Biochemist: A phenylalanine in a target loop lies against the second helix of a 90-residue minibinder. The target is the putative DNA-invertase from lambdoid prophage Rac, from Cupriavidus.

Its sequence is: MPTHIYTNQAGNLGEFETECVKLDAEGFVVDFGLAWWERVPIAMPALERPRMQQMLRRLRPGDTVVTFHLRNLGASLREVLGTVARLRTLGVRLLCIEAGNADLTVTDSPVCRALEAANALEQSTRSARMKASAEQAAQRGARLGRRPALPQGTQDDVREALRQGTSVSELARRLQVSRQTIMRIRDAQR

The binder starts as: MRRERRRERRRLSRRERFILRILRDMAKYADEDIDEFALRMIVEETSRSEYRHIKRHLRRLASRRPSREAEEFFREVIRRLDRYFRELDR

The two are predicted to dock like this:
């Protein structure tokens, strides 16, 4: 049964050589004709990546996939677990070298259970932080009201620039405000 | 045949043997497109001296008539690697 390797932007020949010697000793002889050398941004969802899709079409039940790092399988714990779940449904074995050559697809994998627990912790912590941040932003916005007006010194500079011939549109662009804001400053009396 | 294997073994480093393993495995799927990323990685991480030894061995593999597709694969790999190494000089 063939052993595939999957990597994204990772590795060099020295790393591959070192790890393949260990895999050979454990009976996992990688077939480099079935090596999937992905080179896409980590942000691209793993299951949408071209080489991942080619590998998934080639895989058969009983095949083994080796990857060196969890980051090859996704940019978040949730995504990594999703990729593992997809491979599990195909009946393939997934070994992760940095996880002690653990098979992440076995039923009740201790490593996979630890990753699921870490994901749950991360999700609950993120939710709590996002709620606190949104509450602080709402309080900050309520205290300040609308977006603060430009500082008085800047308003004076705007008036001088207009007097010297700089356009309303140019000043709006420079200060990242609306033209109406610039015109309000211009028209303020006295 | 044994004579050639002994000379190749004596002259090949562990690194060179590993690169040849990669290329021999790829040759098993010679009816598919050659993976340019694999070849570029080899060029980036291999000295000209190492490549010279690998190239000699690839020529021997091609001369053993493994199949028409595998023979053509080894010759095409040599052609591309020669080109990629020339590109580094520029």
């Amino acid at each position: 049964m063939p052993t595939h390797i999957y990597t994204n932007q990772a590795g060099n020949l020295g790393e591959f050589e070192t790890e393949c010697v260990k895999l050979d000793a454990e009976g996992f002889v990688v077939d480099f004709g079935l090596a999937w050398w992905e080179r896409v941004p980590i942000a691209m969802p793993a299951l949408e990546r071209p080489r991942m899709q080619q590998m998934l079409r080639r895989l058969r039940p009983g095949d083994t996939v080796v990857t060196f790092h969890l980051r090859n399988l996704g940019a978040s714990l949730r995504e990594v677990l999703g990729t593992v779940a997809r491979l599990r449904t195909l009946g393939v074995r997934l070994l992760c070298i940095e996880a002690g050559n653990a098979d992440l697809t076995v039923t009740d994998s201790p490593v996979c259970r630890a990753l699921e627990a870490a994901n749950a912790l991360e999700q609950s912590t993120r939710s709590a932080r996002m709620k606190a941040s949104a509450e602080q932003a709402a309080q900050r916005g309520a205290r300040l009201g609308r977006r603060p007006a430009l500082p008085q010194g800047t308003q004076d500079d705007v008036r001088e620039a207009l007097r010297q011939g700089t356009s309303v549109s140019e000043l709006a662009r420079r200060l990242q405000v609306s033209r109406q804001t610039i015109m309000r400053i211009r028209d303020a009396q006295r | 045949m044994r004579r050639e294997r002994r000379r190749e073994r004596r002259r090949l480093s562990r690194r060179e043997r590993f690169i040849l393993r990669i290329l021999r495995d790829m040759a098993k799927y010679a009816d598919e497109d050659i993976d340019e990323f694999a070849l570029r990685m080899i060029v980036e991480e291999t000295s000209r001296s190492e490549y010279r030894h690998i190239k000699r061995h690839l020529r021997r593999l091609a001369s053993r008539r493994p199949s028409r597709e595998a023979e053509e694969f080894f010759r095409e790999v040599i052609r591309r690697l020669d080109r990629y190494f020339r590109e580094l000089d520029r």

Structural biologist: That is target F32. The structures and outcomes here are all computed, so they are plausible estimates rather than measurements. Each binder mutant is made from and compared with the incumbent, the best design so far.

Biochemist: Binder K28, in helix 2, forms a salt bridge with target D31. What does K28H do?

Structural biologist: It ranks about level, so the incumbent stays. H28 has no lasting contact, and binder D25 stops resting against target D31. The bridge appears dispensable.

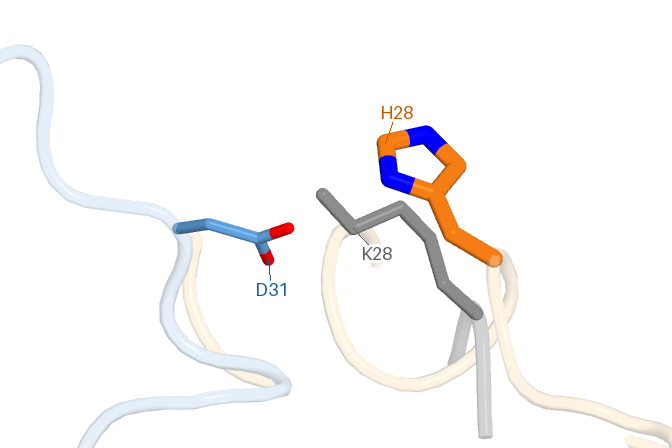
K28H is shown near target D31, with the old side chain gray, the new one orange and the target blue. Throughout, dashed lines are the polar contacts of just the one model drawn; the text follows the consensus of the predictions, so the two can differ.

Biochemist: And R14Y/D25V/Y29Q? Binder R14 pairs with target E17, binder D25 touches target D31 and F32 and hydrogen-bonds to the latter's backbone, and binder Y29 hydrogen-bonds to target D31 while lying against G33 and L34.

Structural biologist: This is a far poorer predicted binder, with no reliable placement on the target. Valine cannot make a side-chain hydrogen bond and tyrosine lacks arginine's charge, but no single replacement can be blamed.

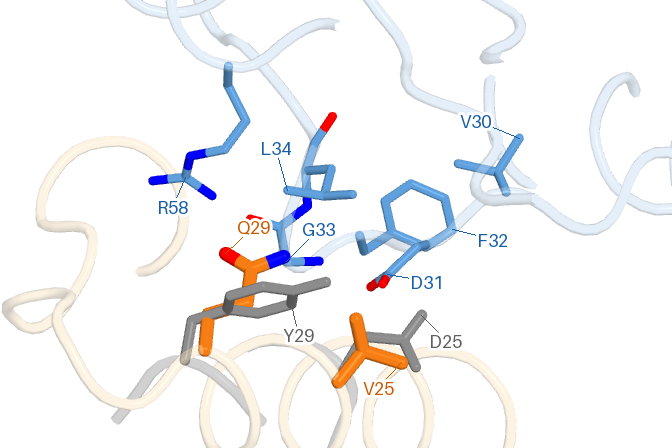
Y29Q and D25V are overlaid on the incumbent's pose beside target D31, F32, G33 and L34.

Biochemist: What if K28Y puts a larger ring in place of the lysine that pairs with target D31?

Structural biologist: It ranks lower. Y28 finds no steady partner, and binder D25 again loses its packing against target D31. Histidine gives up the same contacts without penalty, so they don't explain the drop.

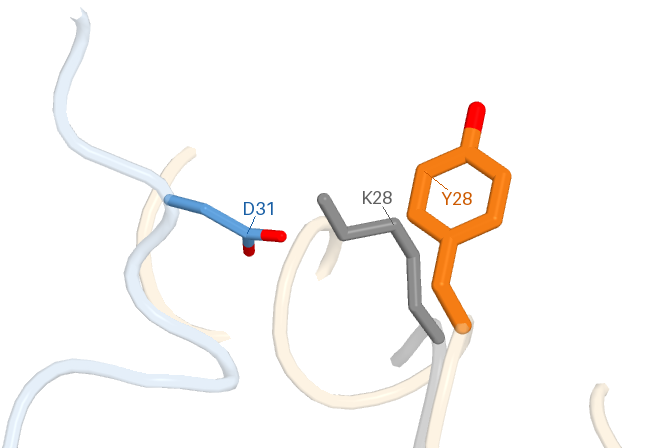
K28Y is shown beside target D31.

Biochemist: D25E lengthens the acid that touches target D31 and bonds to the backbone of target F32. How does it fare?

Structural biologist: The mutant is a poorer predicted binder. E25 keeps the hydrogen bond and packing with target F32, but no longer packs against target D31, though their negative charges stay close. The longer chain may fit this loop less neatly.

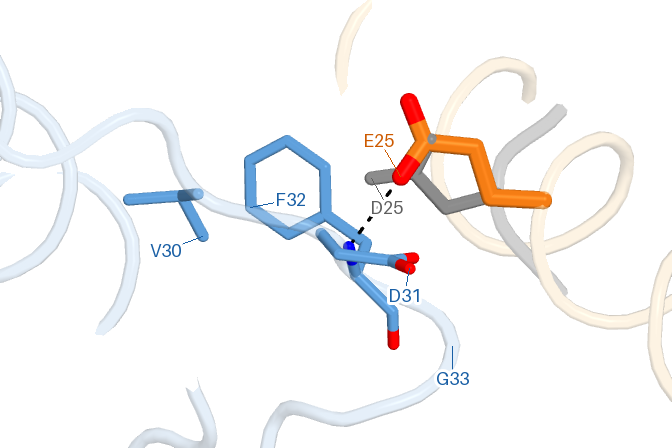
D25E is shown with target V30, D31, F32 and G33.

Biochemist: Consider R15L/M26L/M41T. Binder R15 leans on target L13, binder M26 only grazes target F32 and G33, and binder M41, in helix 3, meets target W37.

Structural biologist: That ranks higher and becomes the incumbent. L15 still meets target L13, and L26 remains marginal. T41 now touches target L13, while binder F37 gains contact with target W37. Leucine plausibly suits a nonpolar partner, and the shorter threonine may let the rings meet, but the credit belongs to the set.

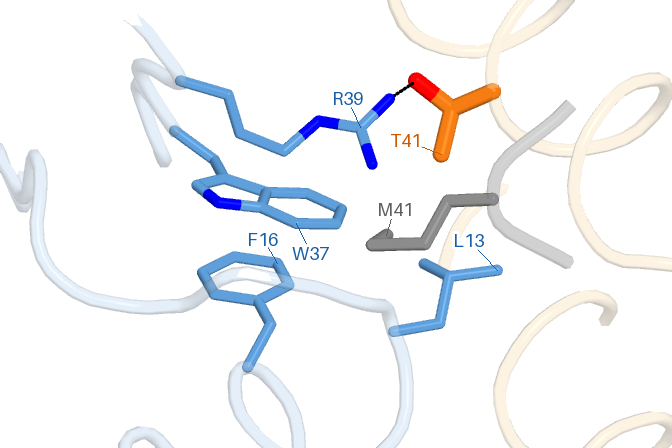
M41T is shown among target L13, F16, W37 and R39.

Biochemist: On that background, what about F18W/D35Q/E45R? Binder F18 nestles among target L13, F16, E17 and F32, and binder D35 pairs with target R51. Binder E45 touches target N12 and L13, bonds to the latter's backbone and pairs with target R39.

Structural biologist: It ranks far lower, and its pose is uncertain. Tryptophan may crowd the nonpolar patch, glutamine removes a charge, and arginine could repel target R39. Any of these might contribute.

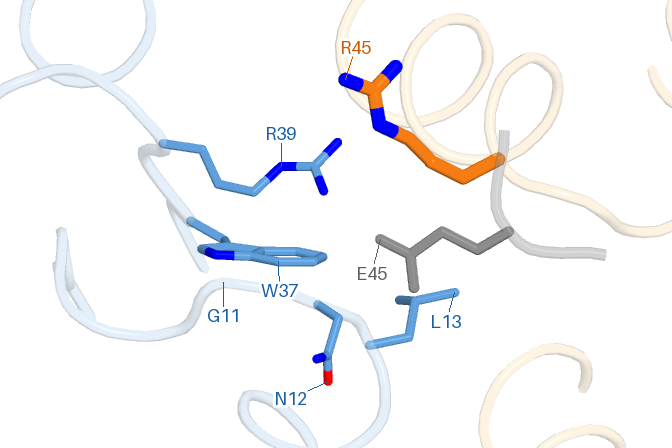
E45R is overlaid on the incumbent's pose near target N12, L13, W37 and R39.

Biochemist: In R21D/D35I/E44W, the old residues respectively rest on target F32, pair with target R51 and pair with target R39. What happens?

Structural biologist: A much poorer predicted binder results, with no dependable pose. Neither isoleucine nor tryptophan can form a salt bridge, and aspartate probably covers target F32 less well than arginine's long chain. Their effects cannot be separated.

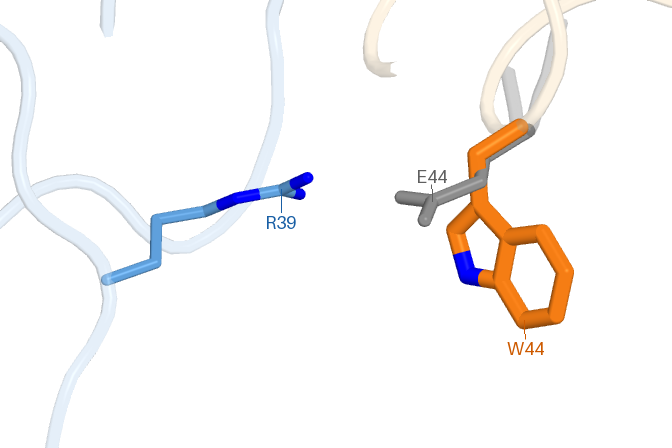
E44W is overlaid on the incumbent's pose beside target R39.

Biochemist: How about Y29D/E32D/E45G? Binder Y29 lies along target D31, G33 and L34, binder E32 touches target R58, and binder E45 engages target N12, L13 and R39.

Structural biologist: It falls far below the incumbent and cannot be placed with confidence. D29 would bring a like charge toward target D31, while glycine removes a well-connected side chain and may loosen helix 3. Both are only candidate causes.

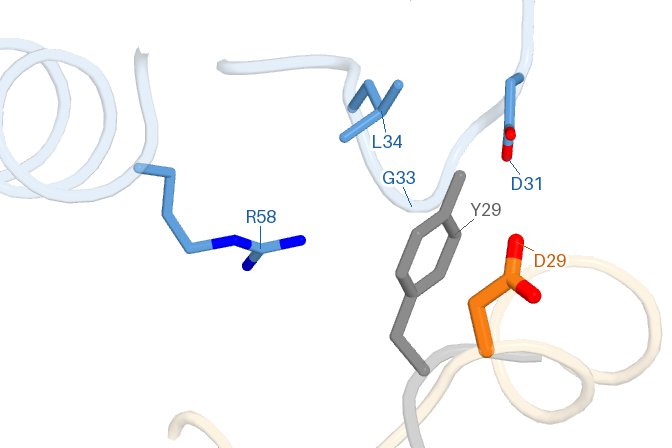
Y29D is overlaid on the incumbent's pose with target D31, G33, L34 and R58.

Biochemist: Binder A38, in helix 3, has no consistent contact with the target. What comes of A38Y?

Structural biologist: It is a better predicted binder and takes over as incumbent. Y38 packs against target F16 and hydrogen-bonds to the backbone of target A35, in a strand. Binder F37 also gains contact with target R39. Tyrosine seems to fill space that alanine cannot reach, offering both a ring and a hydroxyl.

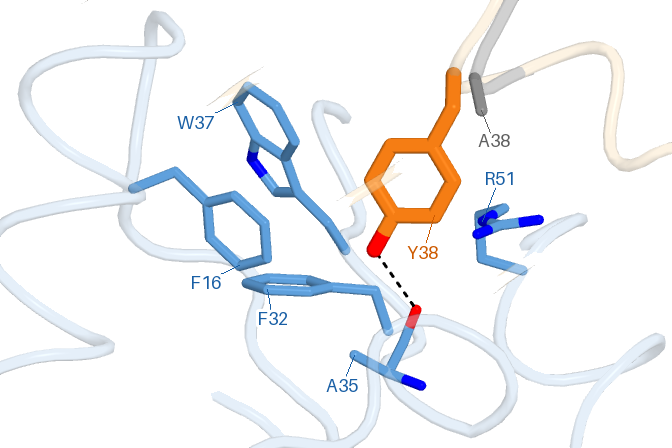
A38Y is shown among target F16, F32, A35, W37 and R51.

Biochemist: Take R21E/D35E/F37K. Binder R21 touches target F32, binder D35 pairs with target R51, and binder F37 sits against target W37, R39 and R51.

Structural biologist: This mutant ranks much lower, without a trustworthy pose. Lysine would put a positive charge near two target arginines, which looks unfavorable, though either glutamate could also hurt.

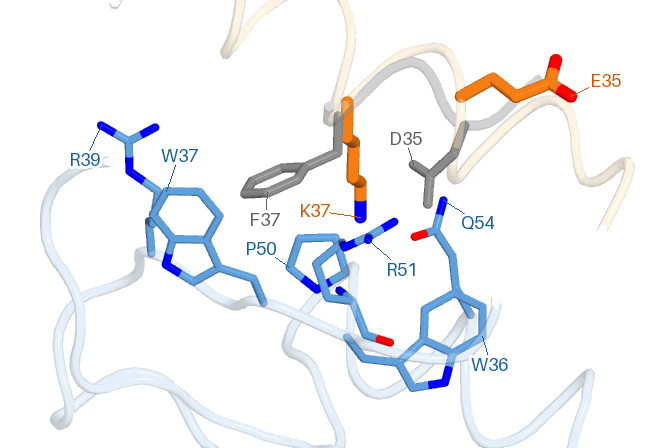
F37K and D35E are overlaid on the incumbent's pose near target W36, W37, R39 and R51.

Biochemist: Suppose F37I alone replaces that ring beside target W37, R39 and R51?

Structural biologist: That makes a poorer predicted binder. I37 keeps contact with target W37 and R39 but misses R51, and binder E44 loses its bridge to target R39. Binder E32 gains a bridge to target R58 and binder D35 packs against target R51, apparently without compensating. A broad, flat ring probably spans this surface better than a branched chain.

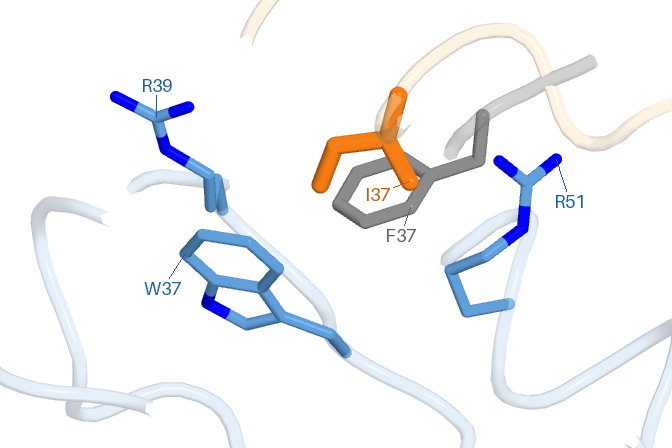
F37I is shown with target W37, R39 and R51.

Biochemist: D35G changes the binder loop residue that pairs with target R51. Where does it rank?

Structural biologist: Far lower. G35 holds no steady contact, and the binder shifts, with target R39 losing its packing against binder F37 and its bridges to binder E44 and E45. The aspartate may anchor this end of helix 3, although glycine's flexibility could matter too.

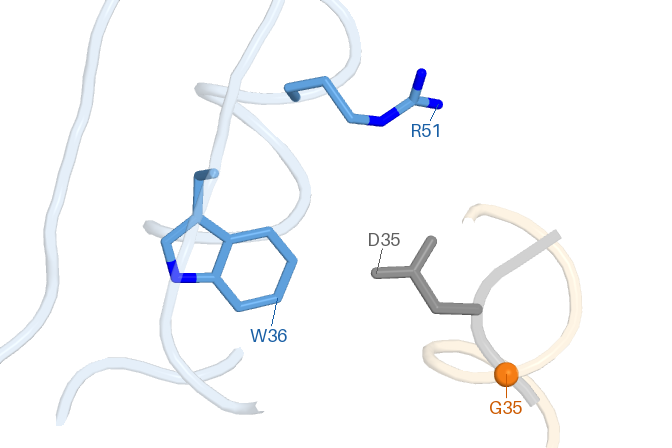
D35G is shown beside target W36 and R51.

Biochemist: What of Y29H/E44Q/R60E? Binder Y29 contacts target D31, G33 and L34, binder E44 pairs with target R39, and binder R60, in helix 4, has no regular target partner.

Structural biologist: The ranking is essentially unchanged, and the incumbent stays. H29 preserves tyrosine's hydrogen bond and packing, while Q44 and E60 make no lasting contact. Binder K28 loses its bridge to target D31 as binder E32 gains one to target R58. The charge at binder position 44 seems optional here.

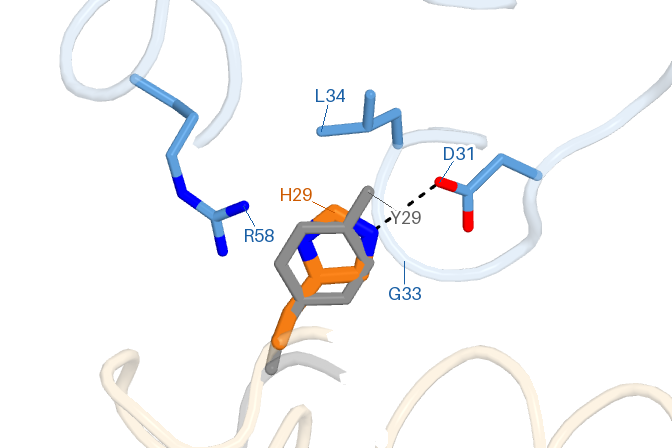
Y29H, from Y29H/E44Q/R60E, is shown with target D31, G33, L34 and R58.

Biochemist: And Y29H by itself, replacing the ring along target D31, G33 and L34?

Structural biologist: It also ranks about level and is not carried forward. Histidine keeps those contacts, with the same exchange of salt bridges. Either ring appears adequate, perhaps because both combine a flat face with a hydrogen-bonding group.

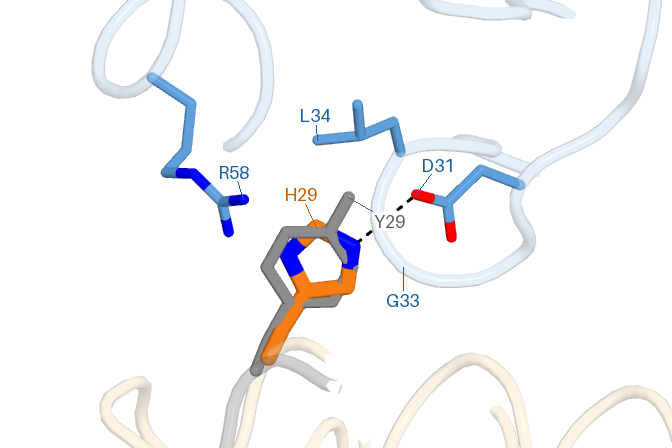
Y29H is shown with target D31, G33, L34 and R58.

Biochemist: How does Y38N/T41R/E44W compare? Binder Y38 meets target F16 and A35, binder T41 touches target L13 and W37 and hydrogen-bonds to target R39, and binder E44 pairs with that arginine.

Structural biologist: It is a far poorer predicted binder, with no convincing placement. Asparagine probably lacks tyrosine's reach, and R41 would add bulk and positive charge near target R39 just as W44 removes an acid. The individual costs are unknown.

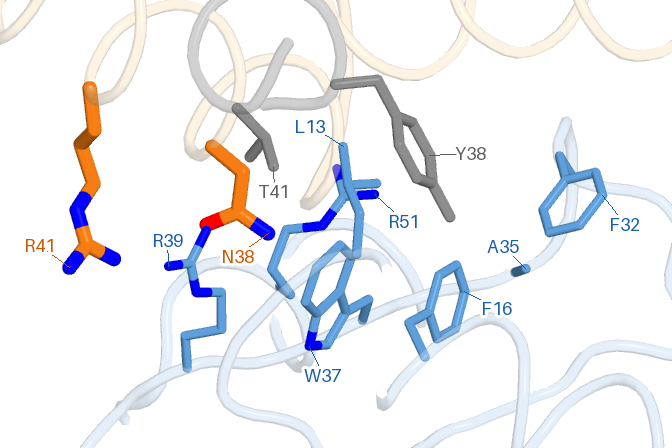
T41R and Y38N are overlaid on the incumbent's pose among target L13, F16, A35, W37 and R39.

Biochemist: Which design is best overall?

Structural biologist: The one carrying R15L/M26L/A38Y/M41T, which ranks far higher than the start and has a confidently predicted interface.

Its sequence is: MRRERRRERRRLSRLERFILRILRDLAKYADEDIDEFYLRTIVEETSRSEYRHIKRHLRRLASRRPSREAEEFFREVIRRLDRYFRELDR

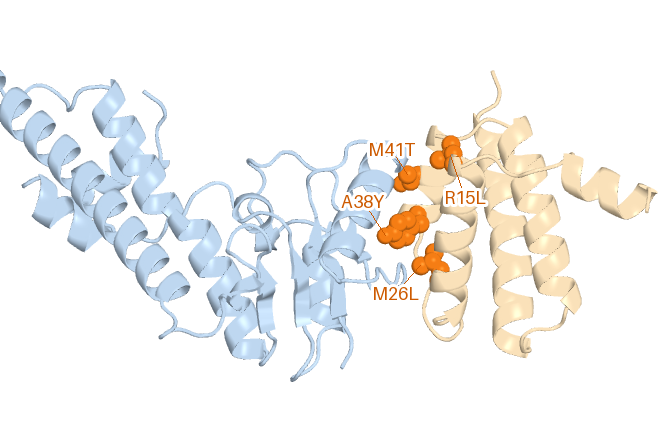
The final complex shows the target in pale blue and the binder in pale orange, with side chains that differ from the start as orange spheres.

Biochemist: So what does this target want from a binder?

Structural biologist: The predictions favor nonpolar cover for target L13, F16 and F32, supplied by binder L15, F18, I19 and I22, though none of these is tested alone. Single replacements give firmer support for binder tyrosine at 38, phenylalanine over isoleucine at 37, aspartate over glutamate at 25, and aspartate over glycine at 35, facing target R51. Binder position 29 accepts tyrosine or histidine. Combined replacements suggest a small side chain at binder position 41 and glutamate at 45, whereas the salt bridges from binder K28 and E44 look expendable.

The predictions disfavor tyrosine at binder position 28. More tentatively, they argue against adding positive charge near target R39 and R51, or further acids beside target D31 and F32.